Sequence changes in a minibinder against a Chloroflexota diguanylate cyclase

Target sequence: MLTPSAPHATKPRGGPTMADDPISDALRKQQYGLTVVGSKSEGGEPNGMTANWVTQVSFDPRILALAVQSGAHTRQNIEATGVFSISYLPEESKDLSLKFTKKSTSGEGRLEDEPVSYNETGTPVLDAAVAWVECRVVGQAEPGDHVVFYGEVIGGGARDGRSTTLEETGMHYAG

Starting binder sequence: PTRLEREIDAVFNQIYAVRDELRETRGGSAALAELERKLAAAEAAGYENPEQEMLVASSLLGEFEEERRR

The target was a diguanylate cyclase from Chloroflexota, or possibly one domain of it. The 70-residue binder initially met it through its first and third helices and the loop preceding the third. The first helix reached target Asp21, Arg28 and Tyr173, the loop lay against Gln69, Ala72 to Thr74 and Lys102, and the third helix contacted Thr50, Lys94, Thr101 and Met171 to Tyr173. No experiments were used, and all structures and binding effects were computational predictions. Each design was made from, and compared with, the best binder so far, called the current lead.

The first design changed binder glutamate 51 to lysine, at a third-helix position that packed on target Tyr173. The model indicated a probable improvement, and this became the current lead. Lys51 kept that contact, reached target Gln69 and hydrogen-bonded to the backbone of Thr50, plausibly because lysine can donate a bond to a carbonyl. Binder Glu48 also moved from target His73 and Thr74 to the Lys103 backbone.

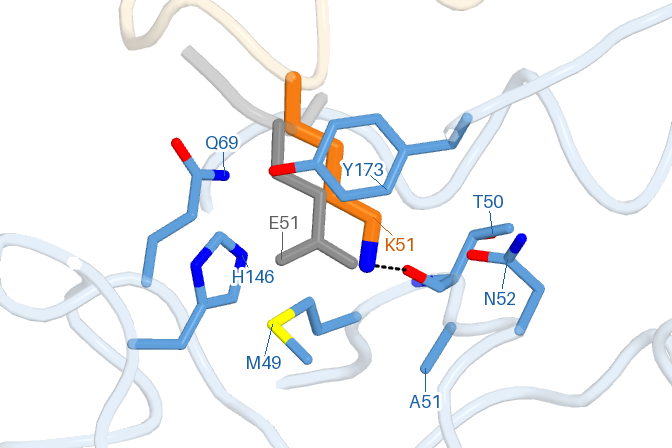
Glutamate 51 to lysine near target Thr50, Gln69 and Tyr173, with the old side chain gray, the new one orange and target residues blue. These views use one predicted model apiece and draw its polar contacts as dashes; a bond that most other predictions lack is treated as absent in the text.

The second design changed serine 58 to glutamine. This third-helix serine touched target Met171 and His172 and hydrogen-bonded to the latter's backbone. In the prediction, the variant looked like a worse binder than the current lead. Gln58 made the same contacts, but the binder shifted, and its Met54 left target His172 while its Glu53 paired with target Arg13. The longer side chain may have fitted this arrangement poorly.

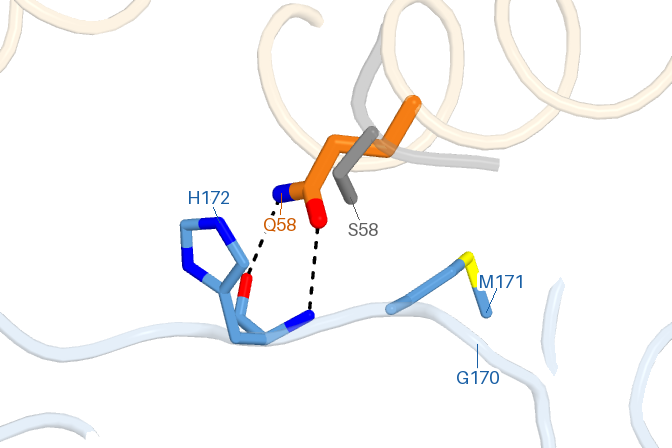
Serine 58 to glutamine beside target Gly170, Met171 and His172.

The third design changed two loop residues, alanine 45 to phenylalanine and glutamate 48 to leucine. Ala45 had no consistent partner, whereas Glu48 touched target Lys102 and bonded to the Lys103 backbone. With both changes, predicted binding appeared greatly diminished. The binder could not be placed reliably. Losing a polar loop contact may have contributed, but the two effects could not be separated.

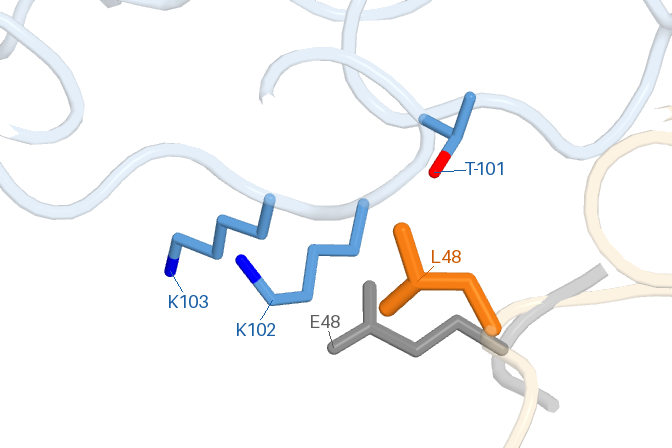
Glutamate 48 to leucine, overlaid on the earlier pose, near target Thr101, Lys102 and Lys103.

The fourth design combined glutamine 52 to serine with serine 58 to glutamine. In the third helix, Gln52 rested on target Thr101, and Ser58 on Met171 and His172. Carrying both, the binder was predicted to be weaker than the current lead. Ser52 added a hydrogen bond to the target Thr101 backbone, but the pose moved again and Gln58 gained nothing, which may have outweighed that bond.

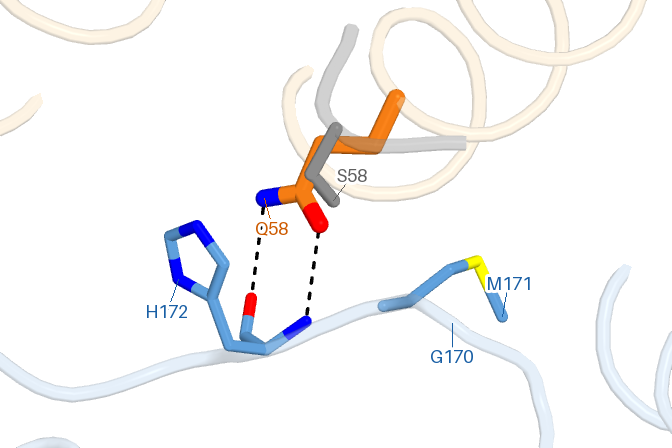
Serine 58 to glutamine in the double variant, beside target Met171 and His172.

The fifth design changed only glutamine 52 to serine, replacing the residue that lay against target Thr101. The computed result was a probable impairment. Ser52 again bonded to the Thr101 backbone, while binder Glu48 lost contact with target Lys102. The new bond was apparently not enough with the loop in this arrangement.

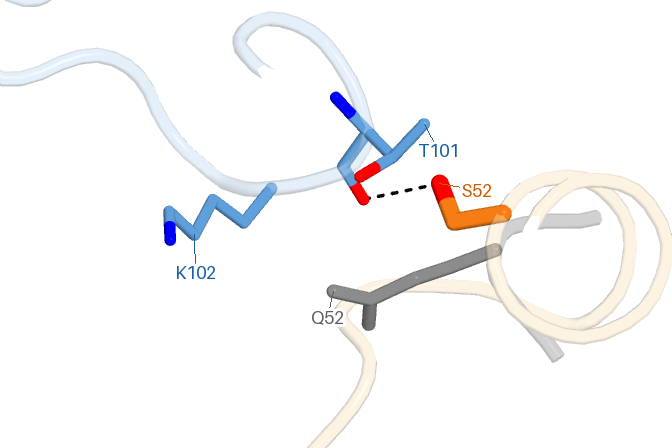
Glutamine 52 to serine beside target Thr101 and Lys102.

The sixth design changed asparagine 49 to aspartate, at a loop position that only grazed target Gln69 and Thr101. The modelled variant looked like a much worse binder than the current lead. Asp49 brushed target Gln69 and Ala72, and binder Glu48 again left target Lys102. These small differences did not explain so large a decline.

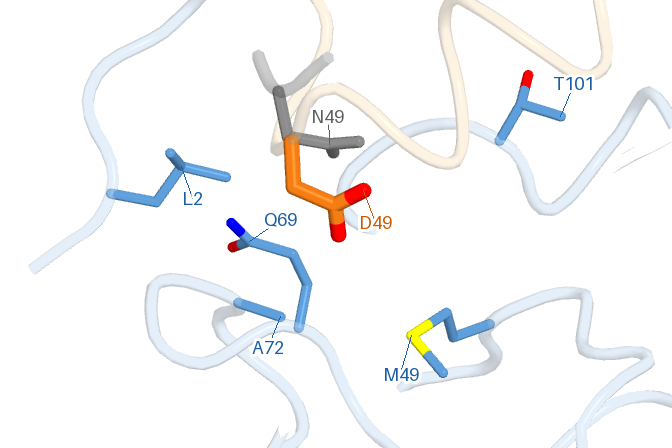
Asparagine 49 to aspartate near target Met49, Gln69, Ala72 and Thr101.

The seventh design changed threonine 2 to serine, near the binder's amino terminus and without a steady target partner. Predicted binding appeared unaffected, and the current lead was retained. Ser2 made no lasting contact either, consistent with a position outside the interface.

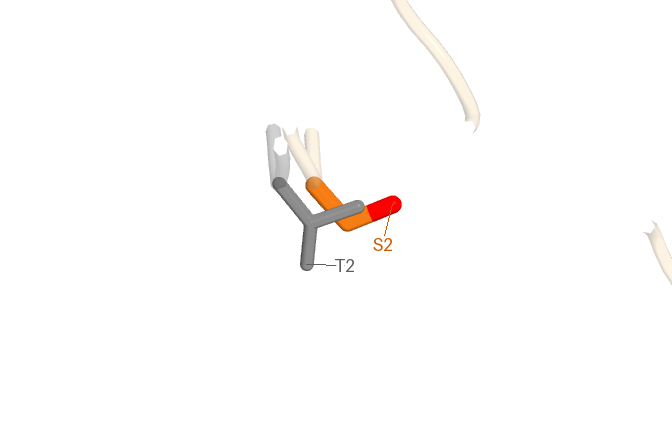
Threonine 2 to serine, with no target residue close enough to be drawn.

The eighth design paired asparagine 49 to aspartate with glutamine 52 to serine. Asn49 lightly touched target Gln69 and Thr101, and Gln52 packed on Thr101. Carrying both, the binder was probably stronger by prediction, and it became the current lead. In a shifted pose, Asp49 settled on target Gln69 and Ala72, and Ser52 bonded to the Thr101 backbone. Binder Glu48 gave up target Lys103 and engaged Asn47, Met49 and Ala72. Each change had been unfavorable alone, so together they probably allowed the loop to seat differently.

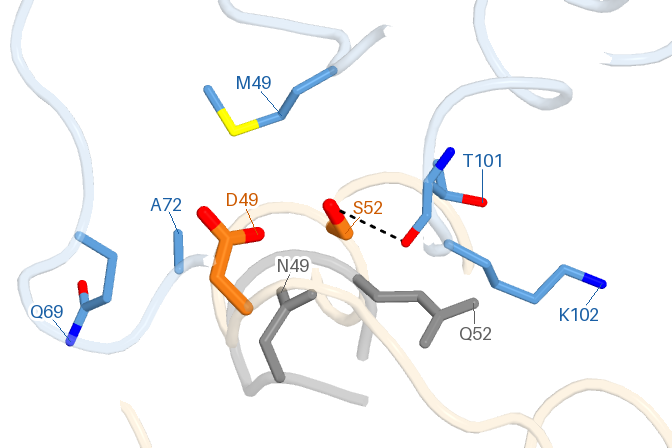
Asparagine 49 to aspartate and glutamine 52 to serine near target Gln69, Ala72 and Thr101.

The ninth design changed glutamate 7 to asparagine. This first-helix glutamate touched target Met18 and formed a salt bridge with Arg28. The prediction was a probable impairment. Asn7 scarcely reached Arg28, and a shorter, neutral side chain could not preserve the charge pair, which likely accounted for the decline.

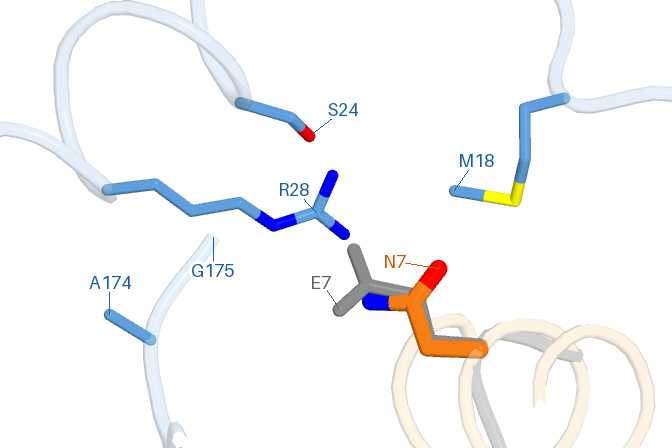
Glutamate 7 to asparagine near target Met18, Ser24 and Arg28.

The tenth design changed glutamate 48 to isoleucine. Glu48 now hydrogen-bonded to target Asn47, Thr74 and the backbones of His73 and Thr74, packed on Met49, Ala72, His73 and Lys102, and made a main-chain bond with Thr101. In the model, the variant looked like a worse binder than the current lead. Ile48 kept the main-chain bond and packed on target Met49 and Thr101 to Lys103, but lost the other hydrogen bonds. Nonpolar contact seemed a poor substitute for them.

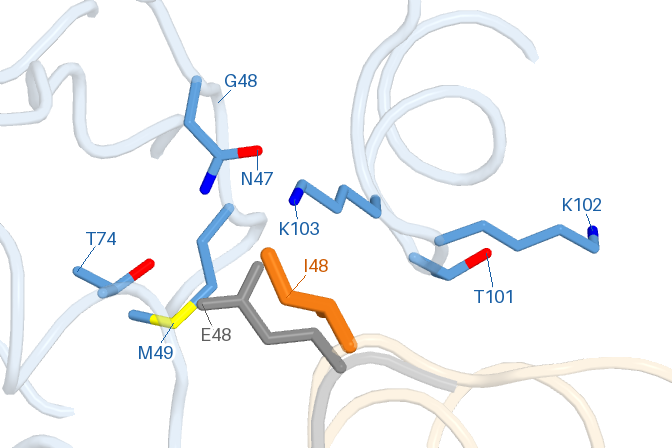
Glutamate 48 to isoleucine near target Asn47, Met49, Thr74 and Thr101 to Lys103.

The eleventh design changed glutamate 48 to arginine, replacing the same link to target Asn47, His73 and Thr74. With arginine present, computed binding appeared diminished. Arg48 found no stable partner, the binder moved, and its Asp49 and Pro50 left target Gln69. A bulky, positive hydrogen-bond donor probably suited neither the groups that had held the carboxylate nor nearby target Lys102.

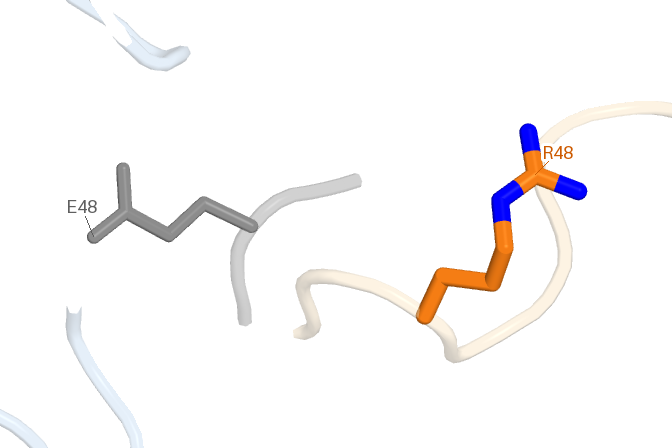
Glutamate 48 to arginine, with the old binder overlaid on the new pose and no target residue close enough to be drawn.

The twelfth design changed serine 58 to leucine, where serine touched target Met171 and bonded to the His172 backbone. The resulting binder was expected to be weaker than the current lead. Leu58 retained only Met171, and the pose shifted. This suggested that the position needed a polar group to hold target His172.

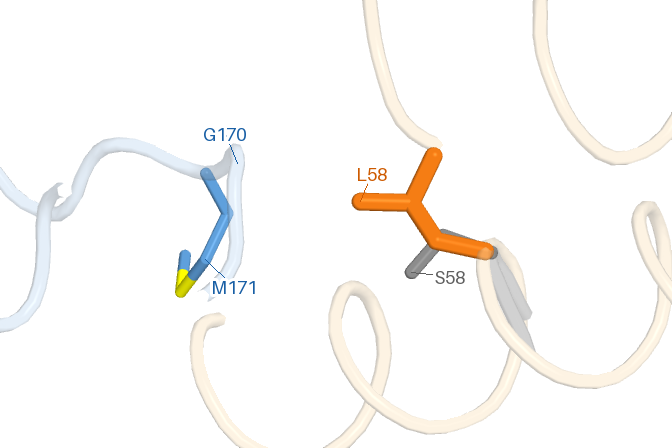
Serine 58 to leucine, with the old binder overlaid on the new pose, beside target Gly170 and Met171.

The thirteenth design changed leucine 4 to histidine, at a first-helix position packed against target Tyr173. Modelling pointed to a probable large impairment. His4 still touched Tyr173, so the contacts alone did not explain the result. A polar ring may have covered the tyrosine less well than leucine did.

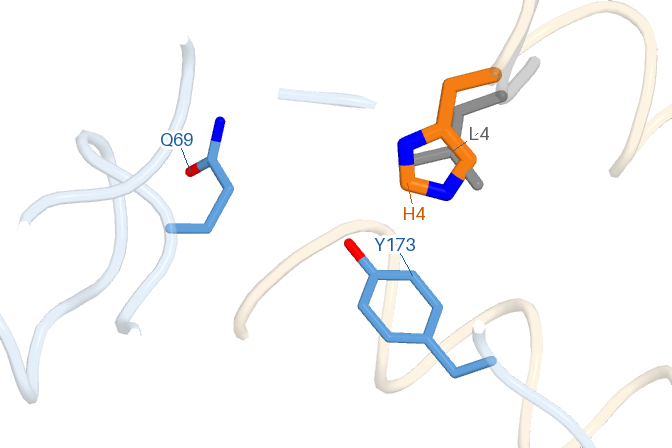
Leucine 4 to histidine near target Gln69 and Tyr173.

The fourteenth design changed aspartate 49 to tyrosine and lysine 51 to methionine. Asp49 lay on target Gln69 and Ala72, while Lys51 touched target Met49, Ala51 and Tyr173 and bonded to the Thr50 backbone. As predicted, the variant's complex suggested a worse binder than the current lead. Tyr49 reached the target His73 backbone, but Met51 lacked the Thr50 bond, and in the shifted pose binder Glu48 lost target Asn47, Met49 and Ala72. Either change could have been responsible.

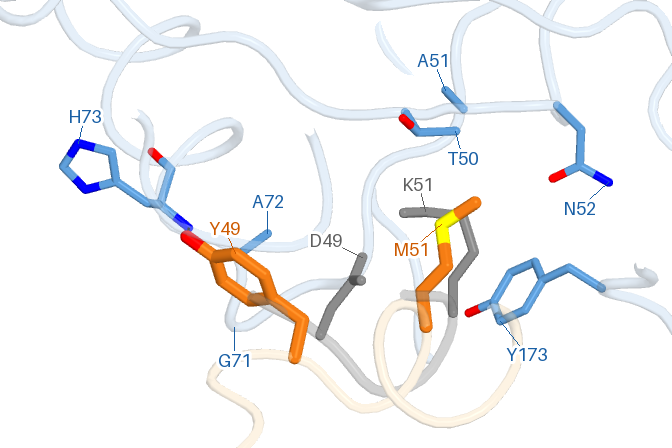
Aspartate 49 to tyrosine and lysine 51 to methionine near target Thr50, Ala72, His73 and Tyr173.

The fifteenth design changed glutamate 48 to aspartate, shortening the side chain that bonded to target Asn47, His73 and Thr74. Predicted binding appeared diminished. Asp48 kept target His73, Thr101 and Lys102 but no longer reached Asn47 or Thr74. Length therefore seemed to matter as well as charge.

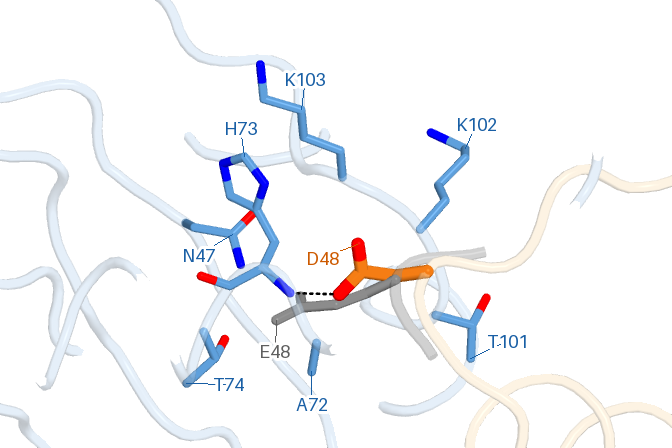
Glutamate 48 to aspartate near target Asn47, His73, Thr74 and Lys102.

The sixteenth design changed serine 58 to glutamine, again replacing the residue against target Met171 and His172, now with binder Asp49 and Ser52 present. This binder was predicted to be stronger and became the current lead. Gln58 kept the serine's contacts and added a hydrogen bond to the target His172 side chain, although binder Met54 left target His172 and Tyr173. The design differed from the fourth only by Asp49, so the reseated loop may have positioned the helix to make use of glutamine's reach.

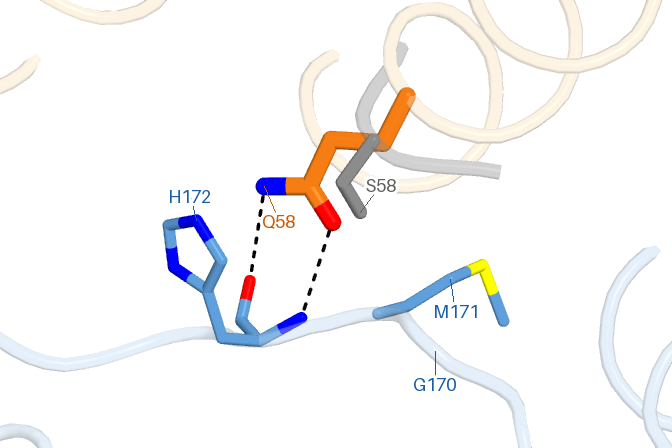
Serine 58 to glutamine beside target Gly170, Met171 and His172.

That design was the best overall, carrying Asp49, Lys51, Ser52 and Gln58. It had a confidently modelled interface and was predicted to bind far better than the starting design.

Final binder sequence: PTRLEREIDAVFNQIYAVRDELRETRGGSAALAELERKLAAAEAAGYEDPKSEMLVAQSLLGEFEEERRR

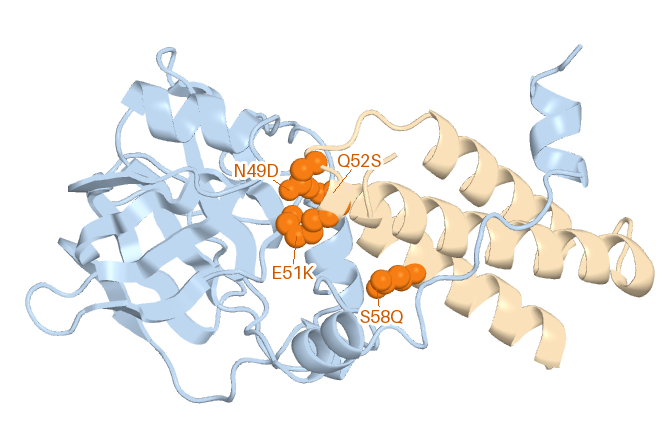
The final complex, with the target pale blue, the binder pale orange and side chains that differ from the start as orange spheres.

For this target, the predictions favored a binder loop with glutamate at position 48, long enough to hydrogen-bond around target His73 and Thr74. They favored aspartate at 49 against target Gln69 together with a small, polar serine at 52 against Thr101. In the binder's third helix, lysine at 51 supplied a donor for the target Thr50 backbone, and glutamine at 58 engaged target His172 once that pair was in place. Binder Leu55 and Val56, which were never varied, provided nonpolar packing on target Leu166, Met171 and Thr101. In the first helix, the predictions favored leucine at 4 on target Tyr173 and an acid at 7 opposite Arg28. They argued against nonpolar, positive or shorter side chains at 48, histidine at 4, asparagine at 7, leucine at 58, and introducing either Asp49 or Ser52 without the other.